# Shaping a minibinder against an archaeal acetyltransferase

The target was ribosomal-protein-alanine N-acetyltransferase from Nitrososphaerota: MKIVIRAFRPSDIEDVCRIEKESFKDPWPCYVFTYLHTKNPGSIKVALVNEKLVGYVVFDVEERDGKKVGHILNLAVEQGFRRMGIGRALMEAAISYVKGSGVNEVWLEVRESNTVARKFYLSIGFVEKGRINRYYHDEDAIVMYKEIE

The starting design was a 94-residue minibinder: SILKELKKELKNEIFEVNGKEYTFDELQEYIKENPEDDGLDKALNKIMYRGSKLAEQDVSEKEREEVVEFLEELLSIRFKLGDKDFGDYKIILR

Backbone model:
């Protein structure tokens, strides 16, 4: 089995949107992915297994206090393909991309109740740094951070 | 410019919102009056997809920025609550 990571294409939208709706109770509208891709073609990576799109990561480079930081905006892997290293491969691709832009730290938000994702992010070098009250309409976010060299 | 091409394509398109048909000019007014209507998703999907296809061409950074600014204006109308503009608003809708 081989995991292929590549840039998102507009023709991927149906598969990405399907996974989004299956993965989250408050999914992004489909047009958000195509808008973000138009703004920055490098902002979305997709994962394929045997030519099937099974996951994606959305990220951006932002300016905070005069400094560029990476921000992971979304990450999803199709349920039947979890625990196969796909999430790690997607995150590594996103981190490698933002590192190329002169970024030395990456941030993300995750639902407090999503202990599986929090453990996953800890396992790849993120640490918990804070909390945002009701960042999701029904739940707090845990803010996580990773320094990249 | 690809923005002129996008506007021409949208002007020739019919958009469906909740089973009713709109021209692009009518859709823009509908968005202003009904910014939170989920029935807009189908129309917005079409607009953003057409923008993304035109931007796949080998376009200058300036041309890309012009298209992005146009698309952001449409989205900011939809998501204006209080004093927030789309340009400062990050789309975290999960």
């Amino acid at each position: 089995m081989k995991i292929v990571i590549r840039a998102f294409r507009p023709s991927d939208i149906e598969d990405v949107c399907r996974i989004e709706k299956e993965s989250f109770k408050d999914p992004w509208p489909c047009y958000v992915f195509t808008y973000l891709h138009t703004k920055n073609p490098g902002s979305i990576k997709v994962a394929l297994v045997n030519e099937k799109l099974v996951g994606y990561v959305v990220f951006d480079v932002e300016e905070r206090d005069g400094k560029k930081v990476g921000h992971i905006l979304n990450l999803a892997v199709e349920q039947g393909f979890r625990r196969m290293g796909i999430g790690r491969a997607l995150m590594e691709a996103a981190i490698s991309y933002v590192k190329g832009s002169g970024v030395n730290e990456v941030w993300l938000e995750v639902r407090e109740s999503n202990t599986v994702a929090r453990k996953f992010y800890l396992s790849i070098g993120f640490v918990e740094k804070g909390r945002i009250n009701r960042y999701y309409h029904d739940e707090d976010a845990i803010v996580m951070y990773k320094e990249i060299e | 410019s690809i923005l002129k091409e996008l506007k021409k394509e949208l002007k020739n398109e019919i958009f469906e919102v909740n089973g009713k048909e709109y021209t692009f000019d009518e859709l823009q007014e509908y968005i202003k009056e009904n910014p939170e209507d989920d029935g807009l998703d189908k129309a917005l999907n079409k607009i953003m997809y057409r923008g993304s296809k035109l931007a796949e061409q080998d376009v200058s950074e300036k041309e890309r920025e012009e298209v992005v600014e146009f698309l952001e204006e449409l989205l900011s109308i939809r998501f204006k609550l209080g004093d927030k503009d789309f340009g400062d608003y990050k789309i975290i809708l999960r």

The site centred on a target helix bearing Y31, T34, Y35, T38 and K39, with P10 and I13 nearby. Binder helix 3 ran from target Y31 to P10, while helix 4 lay along Y31, Y35 and K39. The binder's C-terminal tail reached toward target W28, L73, Y135 and Y136.

All structures and changes in binding described here came from computation, and none was measured. Each variant was built on, and compared with, the best design so far, called the baseline. Replacements always refer to binder residues.

## Helices 3 and 4, from target P10 to K39

S52Y+E72I ranked far worse than the starting design. Binder S52, on helix 3, had rested against target P10. Binder E72, on helix 4, had packed against target Y35, hydrogen-bonded to it and formed a salt bridge with K39. The variant could not be placed reliably, so its contacts were unknown. Isoleucine cannot make either polar bond, and tyrosine may have been too bulky for the serine's place.

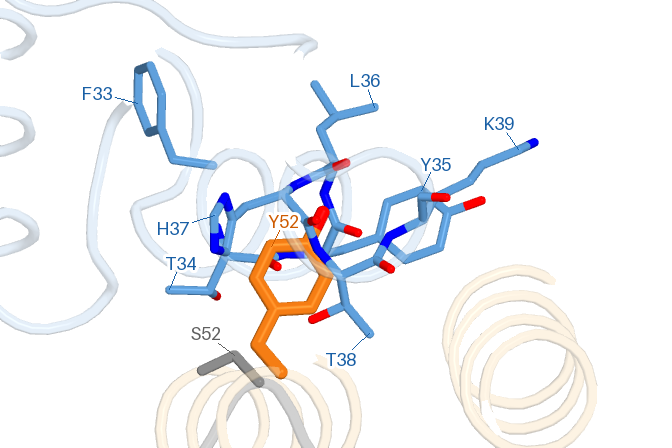
S52Y laid onto the earlier pose near target T34, H37 and T38, with the old side chain gray, the new one orange and target residues blue. Throughout, dashed lines are the polar contacts of just the one model drawn; only those that persist from model to model count as bonds in the text.

N45D+S52L, both on helix 3, ranked lower. Binder D45 kept the asparagine's hydrogen bond to the backbone of target Y31, and L52 reached beyond P10 to T34, H37 and T38. However, binder Y49 and E56 left target P10, and binder R64 lost its bond to the T38 backbone. The leucine may have gained its contacts at its neighbours' expense.

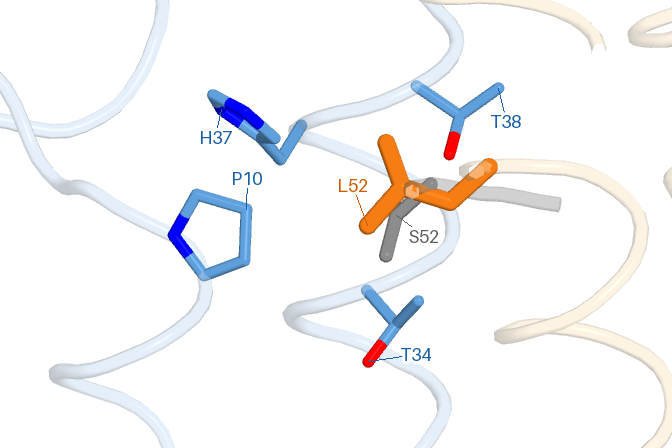
S52L with target P10, T34, H37 and T38.

For N45W+E72M, the predicted effect was strongly negative. No dependable binding geometry emerged. The replacements removed the small amide bonded to the backbone of target Y31 and the carboxylate that engaged target Y35 and K39, so both helices plausibly lost a polar anchor at once.

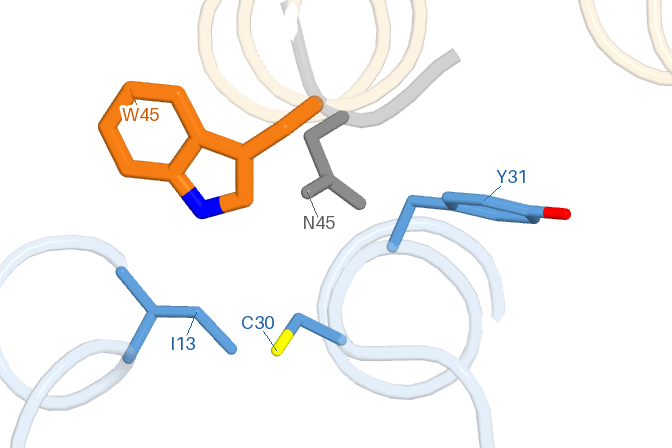
N45W near target I13, C30 and Y31.

E72M+R78L, both on helix 4, ranked far lower. Binder M72 still lay against target Y35, but without the hydrogen bond or the salt bridge to K39. Binder L78 only grazed target Y31, to which the arginine had hydrogen-bonded. Extra packing of binder V68 and L71 on Y35 apparently could not make up for the missing polar bonds.

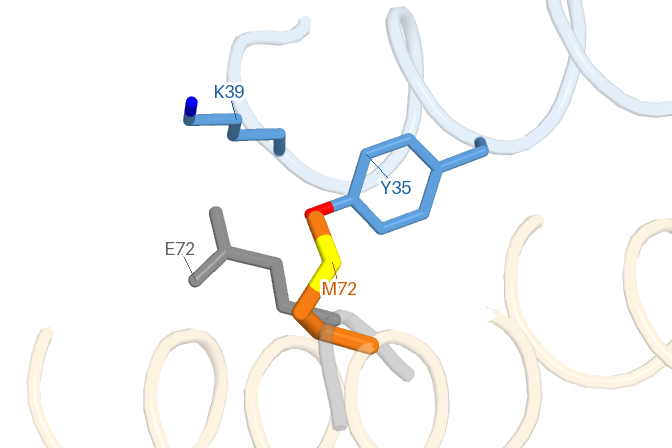
E72M beside target Y35 and K39.

E56P+V67N was predicted to diminish binding sharply. Binder E56, on helix 3, had touched target P10, while V67, on helix 4, had hardly reached target T38. The new complex was too uncertain to interpret. Proline lacks the backbone NH that a helix uses for hydrogen bonding, so distortion of helix 3 was one possible cause.

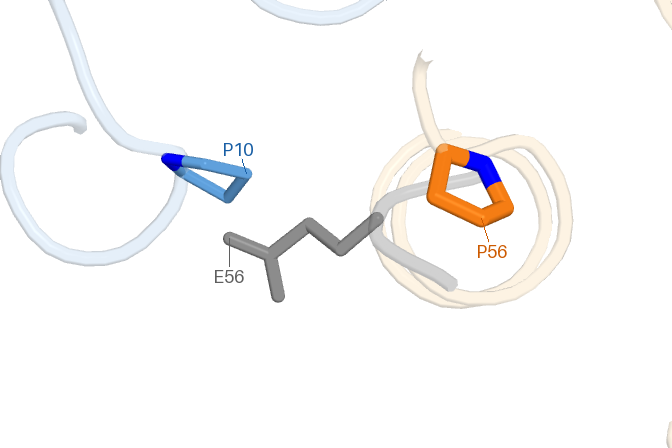
E56P near target P10.

## Around target Y31 and Y35

N45D+L71M ranked better and became the baseline. On helix 4, binder L71 had only skimmed target T38, whereas the longer, flexible methionine settled against both Y35 and T38. Binder D45 preserved the bond to the backbone of target Y31, and binder D41 and M48 gained packing on Y31 and T34, respectively. The contacts made methionine the likelier contributor, but neither replacement was tested alone.

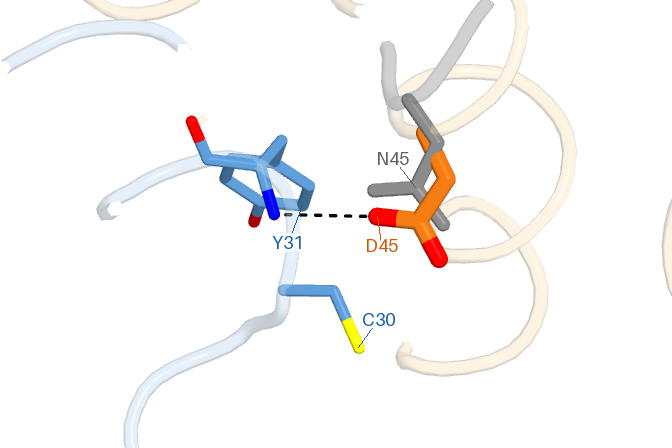
N45D with target C30 and Y31.

M48E+L75F ranked far worse than this new baseline. On helix 3, binder E48 kept the methionine's contacts with target Y31 and T34 and added hydrogen bonds to T38 and the Y35 backbone. On helix 4, binder F75 touched target Y31 and Y35 as leucine had, but binder M71 lost its hold on Y35 and T38. Burying a charge, crowding the methionine, or both may have outweighed the new bonds.

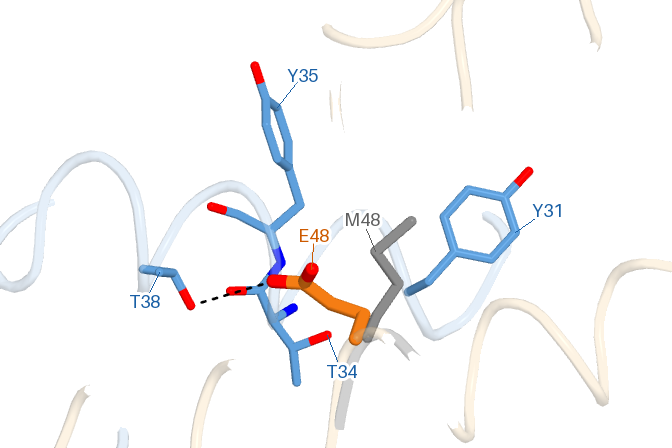
M48E among target Y31, T34, Y35 and T38.

## The tail and the helical face

The predicted effect of Y49A+L93D was negative. Binder Y49, on helix 3, had covered target P10 and I13, which alanine could not reach. In the tail, L93 had packed against target L73 and made a backbone hydrogen bond to Y136, while aspartate made only glancing contacts. The binder shifted and found hydrogen bonds to target H37 and T38, which seemingly did not repay the lost nonpolar packing.

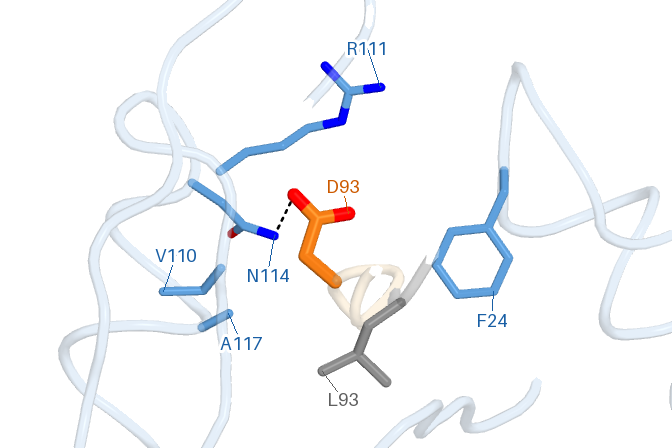
L93D near target F24, R111 and N114, with the old binder laid onto the new pose.

K90P+I91E left the ranking about the same, and the baseline was kept. Tail residue K90 had paired with target E62 in the starting design, but it had no steady partner in this baseline, and neither did proline. Glutamate gave up the packing of binder I91 on target W28 and V32, and binder I92 left Y135. These tail contacts appeared to contribute little in this setting.

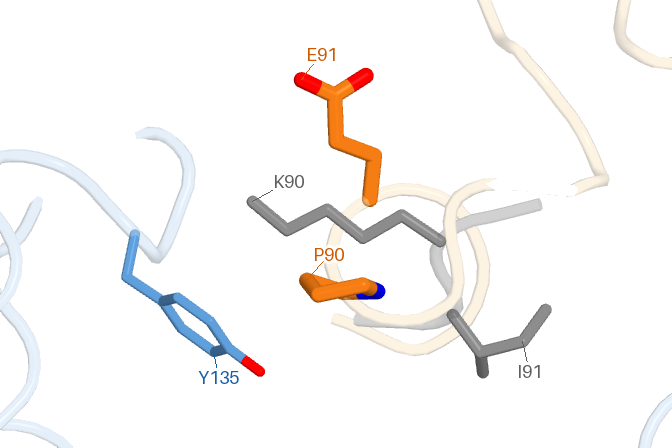
K90P+I91E near target Y135, with the old binder laid onto the new pose.

V67Y+F79M, both on helix 4, also ranked level with the baseline and was set aside. Binder Y67 reached target Y35 and T38, where valine had made little contact, while M79 lost the phenylalanine's packing on Y31. The pose moved, rearranging the contacts of helix 3 around target Y31. Gains and losses may have cancelled.

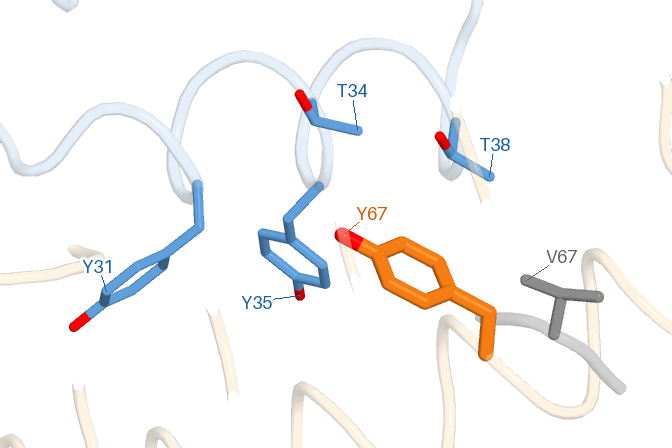
V67Y with target Y31, T34, Y35 and T38.

M48F+K90L was predicted to boost binding, and both replacements were carried forward. Binder F48 retained the contacts with target Y31 and T34 and added Y35, placing an aromatic ring against both tyrosines. In the tail, L90 packed on target W28 and V32, where lysine had been unengaged. Binder F86 also gained V32 as I91 lost it. Both replacements matched nonpolar side chains to nonpolar surface, and their contributions could not be separated.

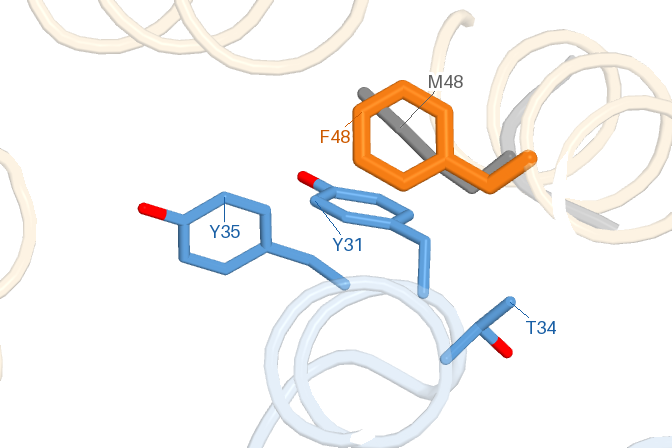
M48F beside target Y31, T34 and Y35.

D45P+L93F ranked lower than the updated baseline. Binder P45 touched target Y31 but could not reproduce the aspartate's hydrogen bond to its backbone, and it may have strained helix 3. Binder L93 had by now settled on target W28, whereas phenylalanine merely brushed D26, R111 and Y136. A larger hydrophobic side chain did not bring closer packing here.

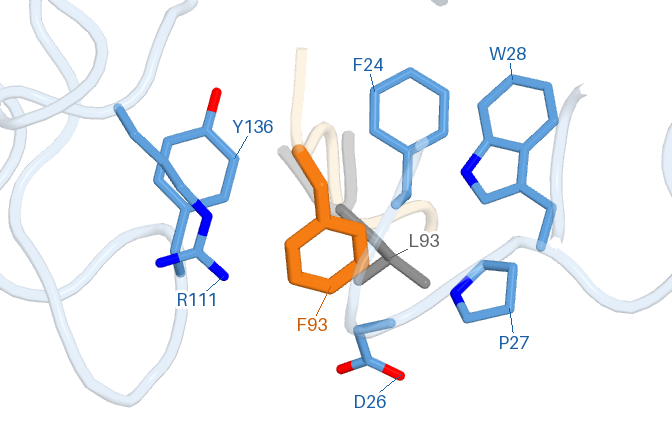
L93F near target D26, W28, R111 and Y136.

L44W+F48S, both on helix 3, ranked worse. Binder W44 lay on target Y31 as leucine had. S48 hydrogen-bonded to target T34 and the backbones of Y31 and Y35, but lacked the ring's packing on T34 and Y35. Binder D41 also lost Y31, and F86 lost V32. As with M48E, the result suggested that hydrogen bonds at position 48 were a poor substitute for nonpolar bulk, though each variant carried a second replacement.

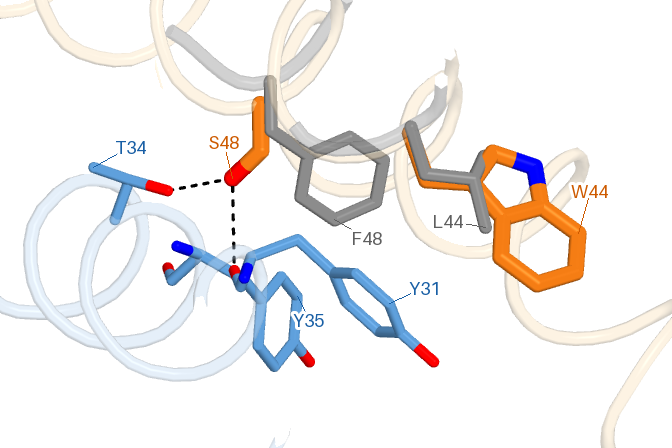
L44W+F48S with target Y31, T34 and Y35.

## The P10 patch and the binder's loops

K53S+V67I made no appreciable difference to the ranking and was not retained. Shortening binder K53, on helix 3, left only slight contact with target P10. On helix 4, isoleucine stayed at the fringe of target T38, just like valine. The lysine's packing therefore seemed dispensable.

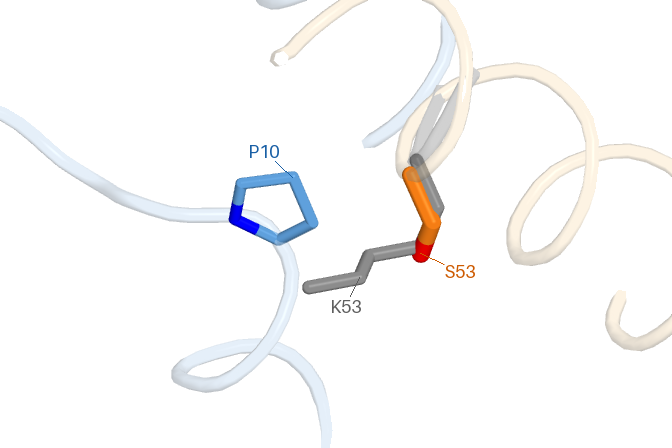
K53S beside target P10.

For E36K+G87S, the predicted effect was neutral, and the baseline stood. Both positions lay in binder loops and had no persistent contact with the target before or after, which probably explained why even a charge reversal was tolerated. Binder L90 lost its contact with target V32 at no evident cost.

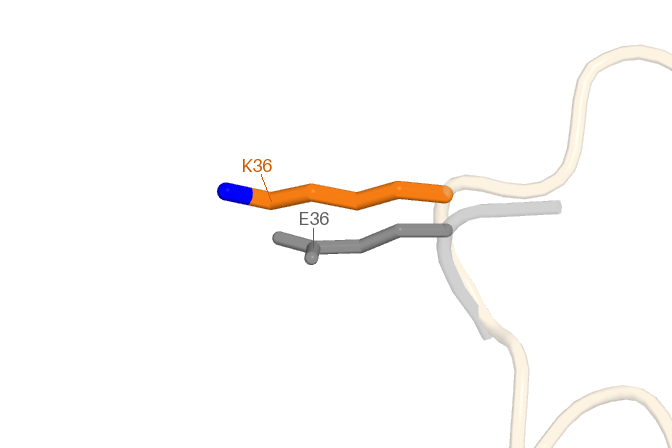
E36K, with no target residue close enough to be drawn.

Y49W+F86R was predicted to diminish binding. On helix 3, tryptophan failed to take over the tyrosine's contacts with target P10 and I13, and binder S52 also left P10. In the tail, arginine found no stable partner where F86 had packed on target V32 and Y35. Either loss could have accounted for the result, and aromatic character alone did not preserve the fit at position 49.

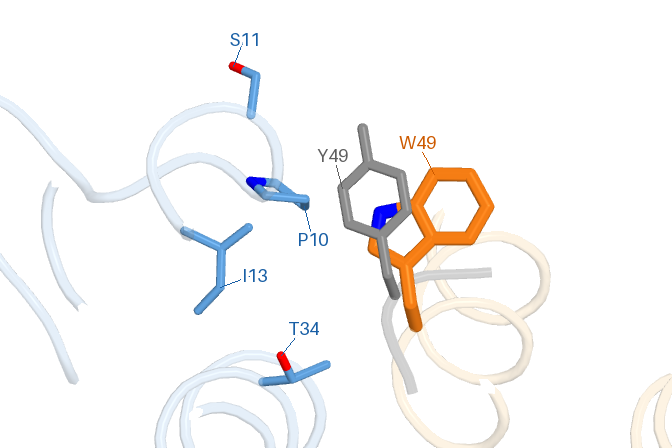
Y49W near target P10, S11, I13 and T34.

L44M+S52V, both on helix 3, ranked about the same and was not adopted. Methionine kept the leucine's contact with target Y31. Binder V52 held on to target P10 and added T34 and T38, without a predicted benefit. Alongside the earlier leucine and tyrosine variants, this hinted that position 52 had room for only modest growth.

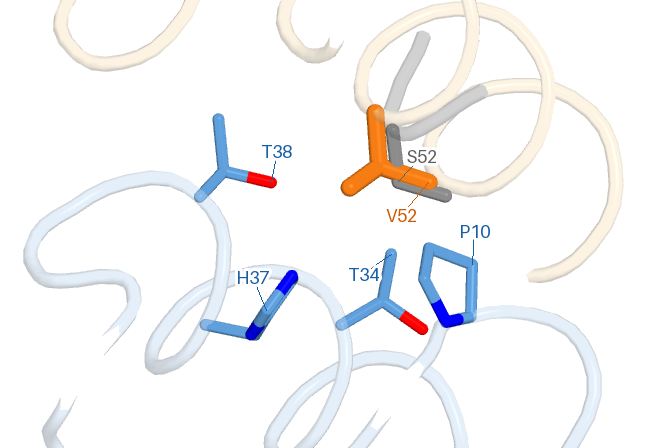
S52V with target P10, T34, H37 and T38.

L44M+I91E left predicted binding essentially unchanged, so the baseline remained. Binder M44 again lay against target Y31. In the tail, I91 had made a backbone hydrogen bond to target W28 and packed on Y135, while glutamate lost both and sat near the like charge of target E62. The contacts did not explain why this cost so little.

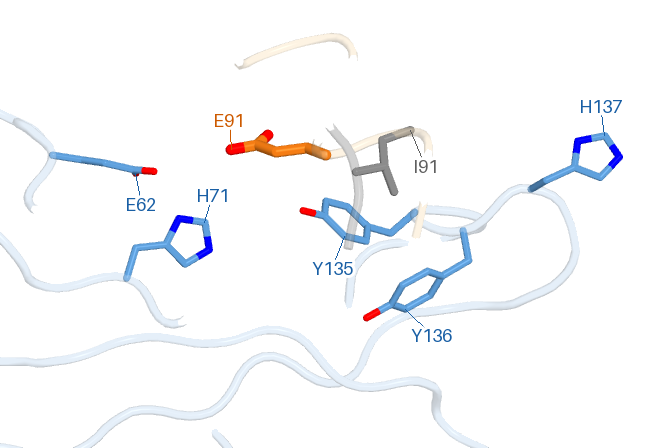
I91E near target E62, H71, Y135 and Y136.

## The interface as a whole

The best design combined N45D+M48F+L71M+K90L. It ranked far better than the start, and its interface was modelled with confidence.

Its sequence was: SILKELKKELKNEIFEVNGKEYTFDELQEYIKENPEDDGLDKALDKIFYRGSKLAEQDVSEKEREEVVEFMEELLSIRFKLGDKDFGDYLIILR

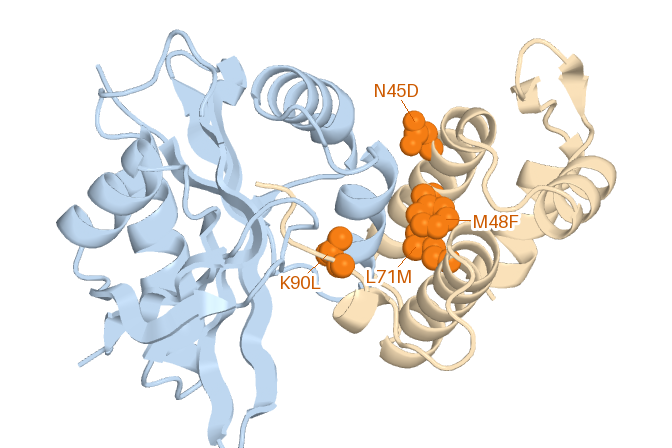
The whole final complex, with the target pale blue, the binder pale orange and the side chains that differ from the start shown as orange spheres.

The predictions favored a binder that surrounded target Y31 and Y35 with nonpolar side chains: an aromatic ring at 48 and methionine at 71, supported by L44 and L75. Beside this core, they favored a small hydrogen-bonding residue at 45 for the Y31 backbone and glutamate at 72 for target Y35 and K39. Every variant lacking E72 ranked far lower, although each carried another replacement.

On the flanks, the preferred design kept binder Y49 against target P10 and I13, a small residue at 52, and nonpolar F86, L90 and L93 over the target's W28 and V32 surface. Binder positions 36, 53, 87 and 91 tolerated the replacements tried.

As far as paired replacements could show, the predictions argued against proline in helix 3, polar or charged residues at 48, large side chains at 52, and changes that loosened the packing of 49, 86 or 93. They favored added nonpolar contact that left the polar anchors at 45 and 72 and the packing on target P10 in place.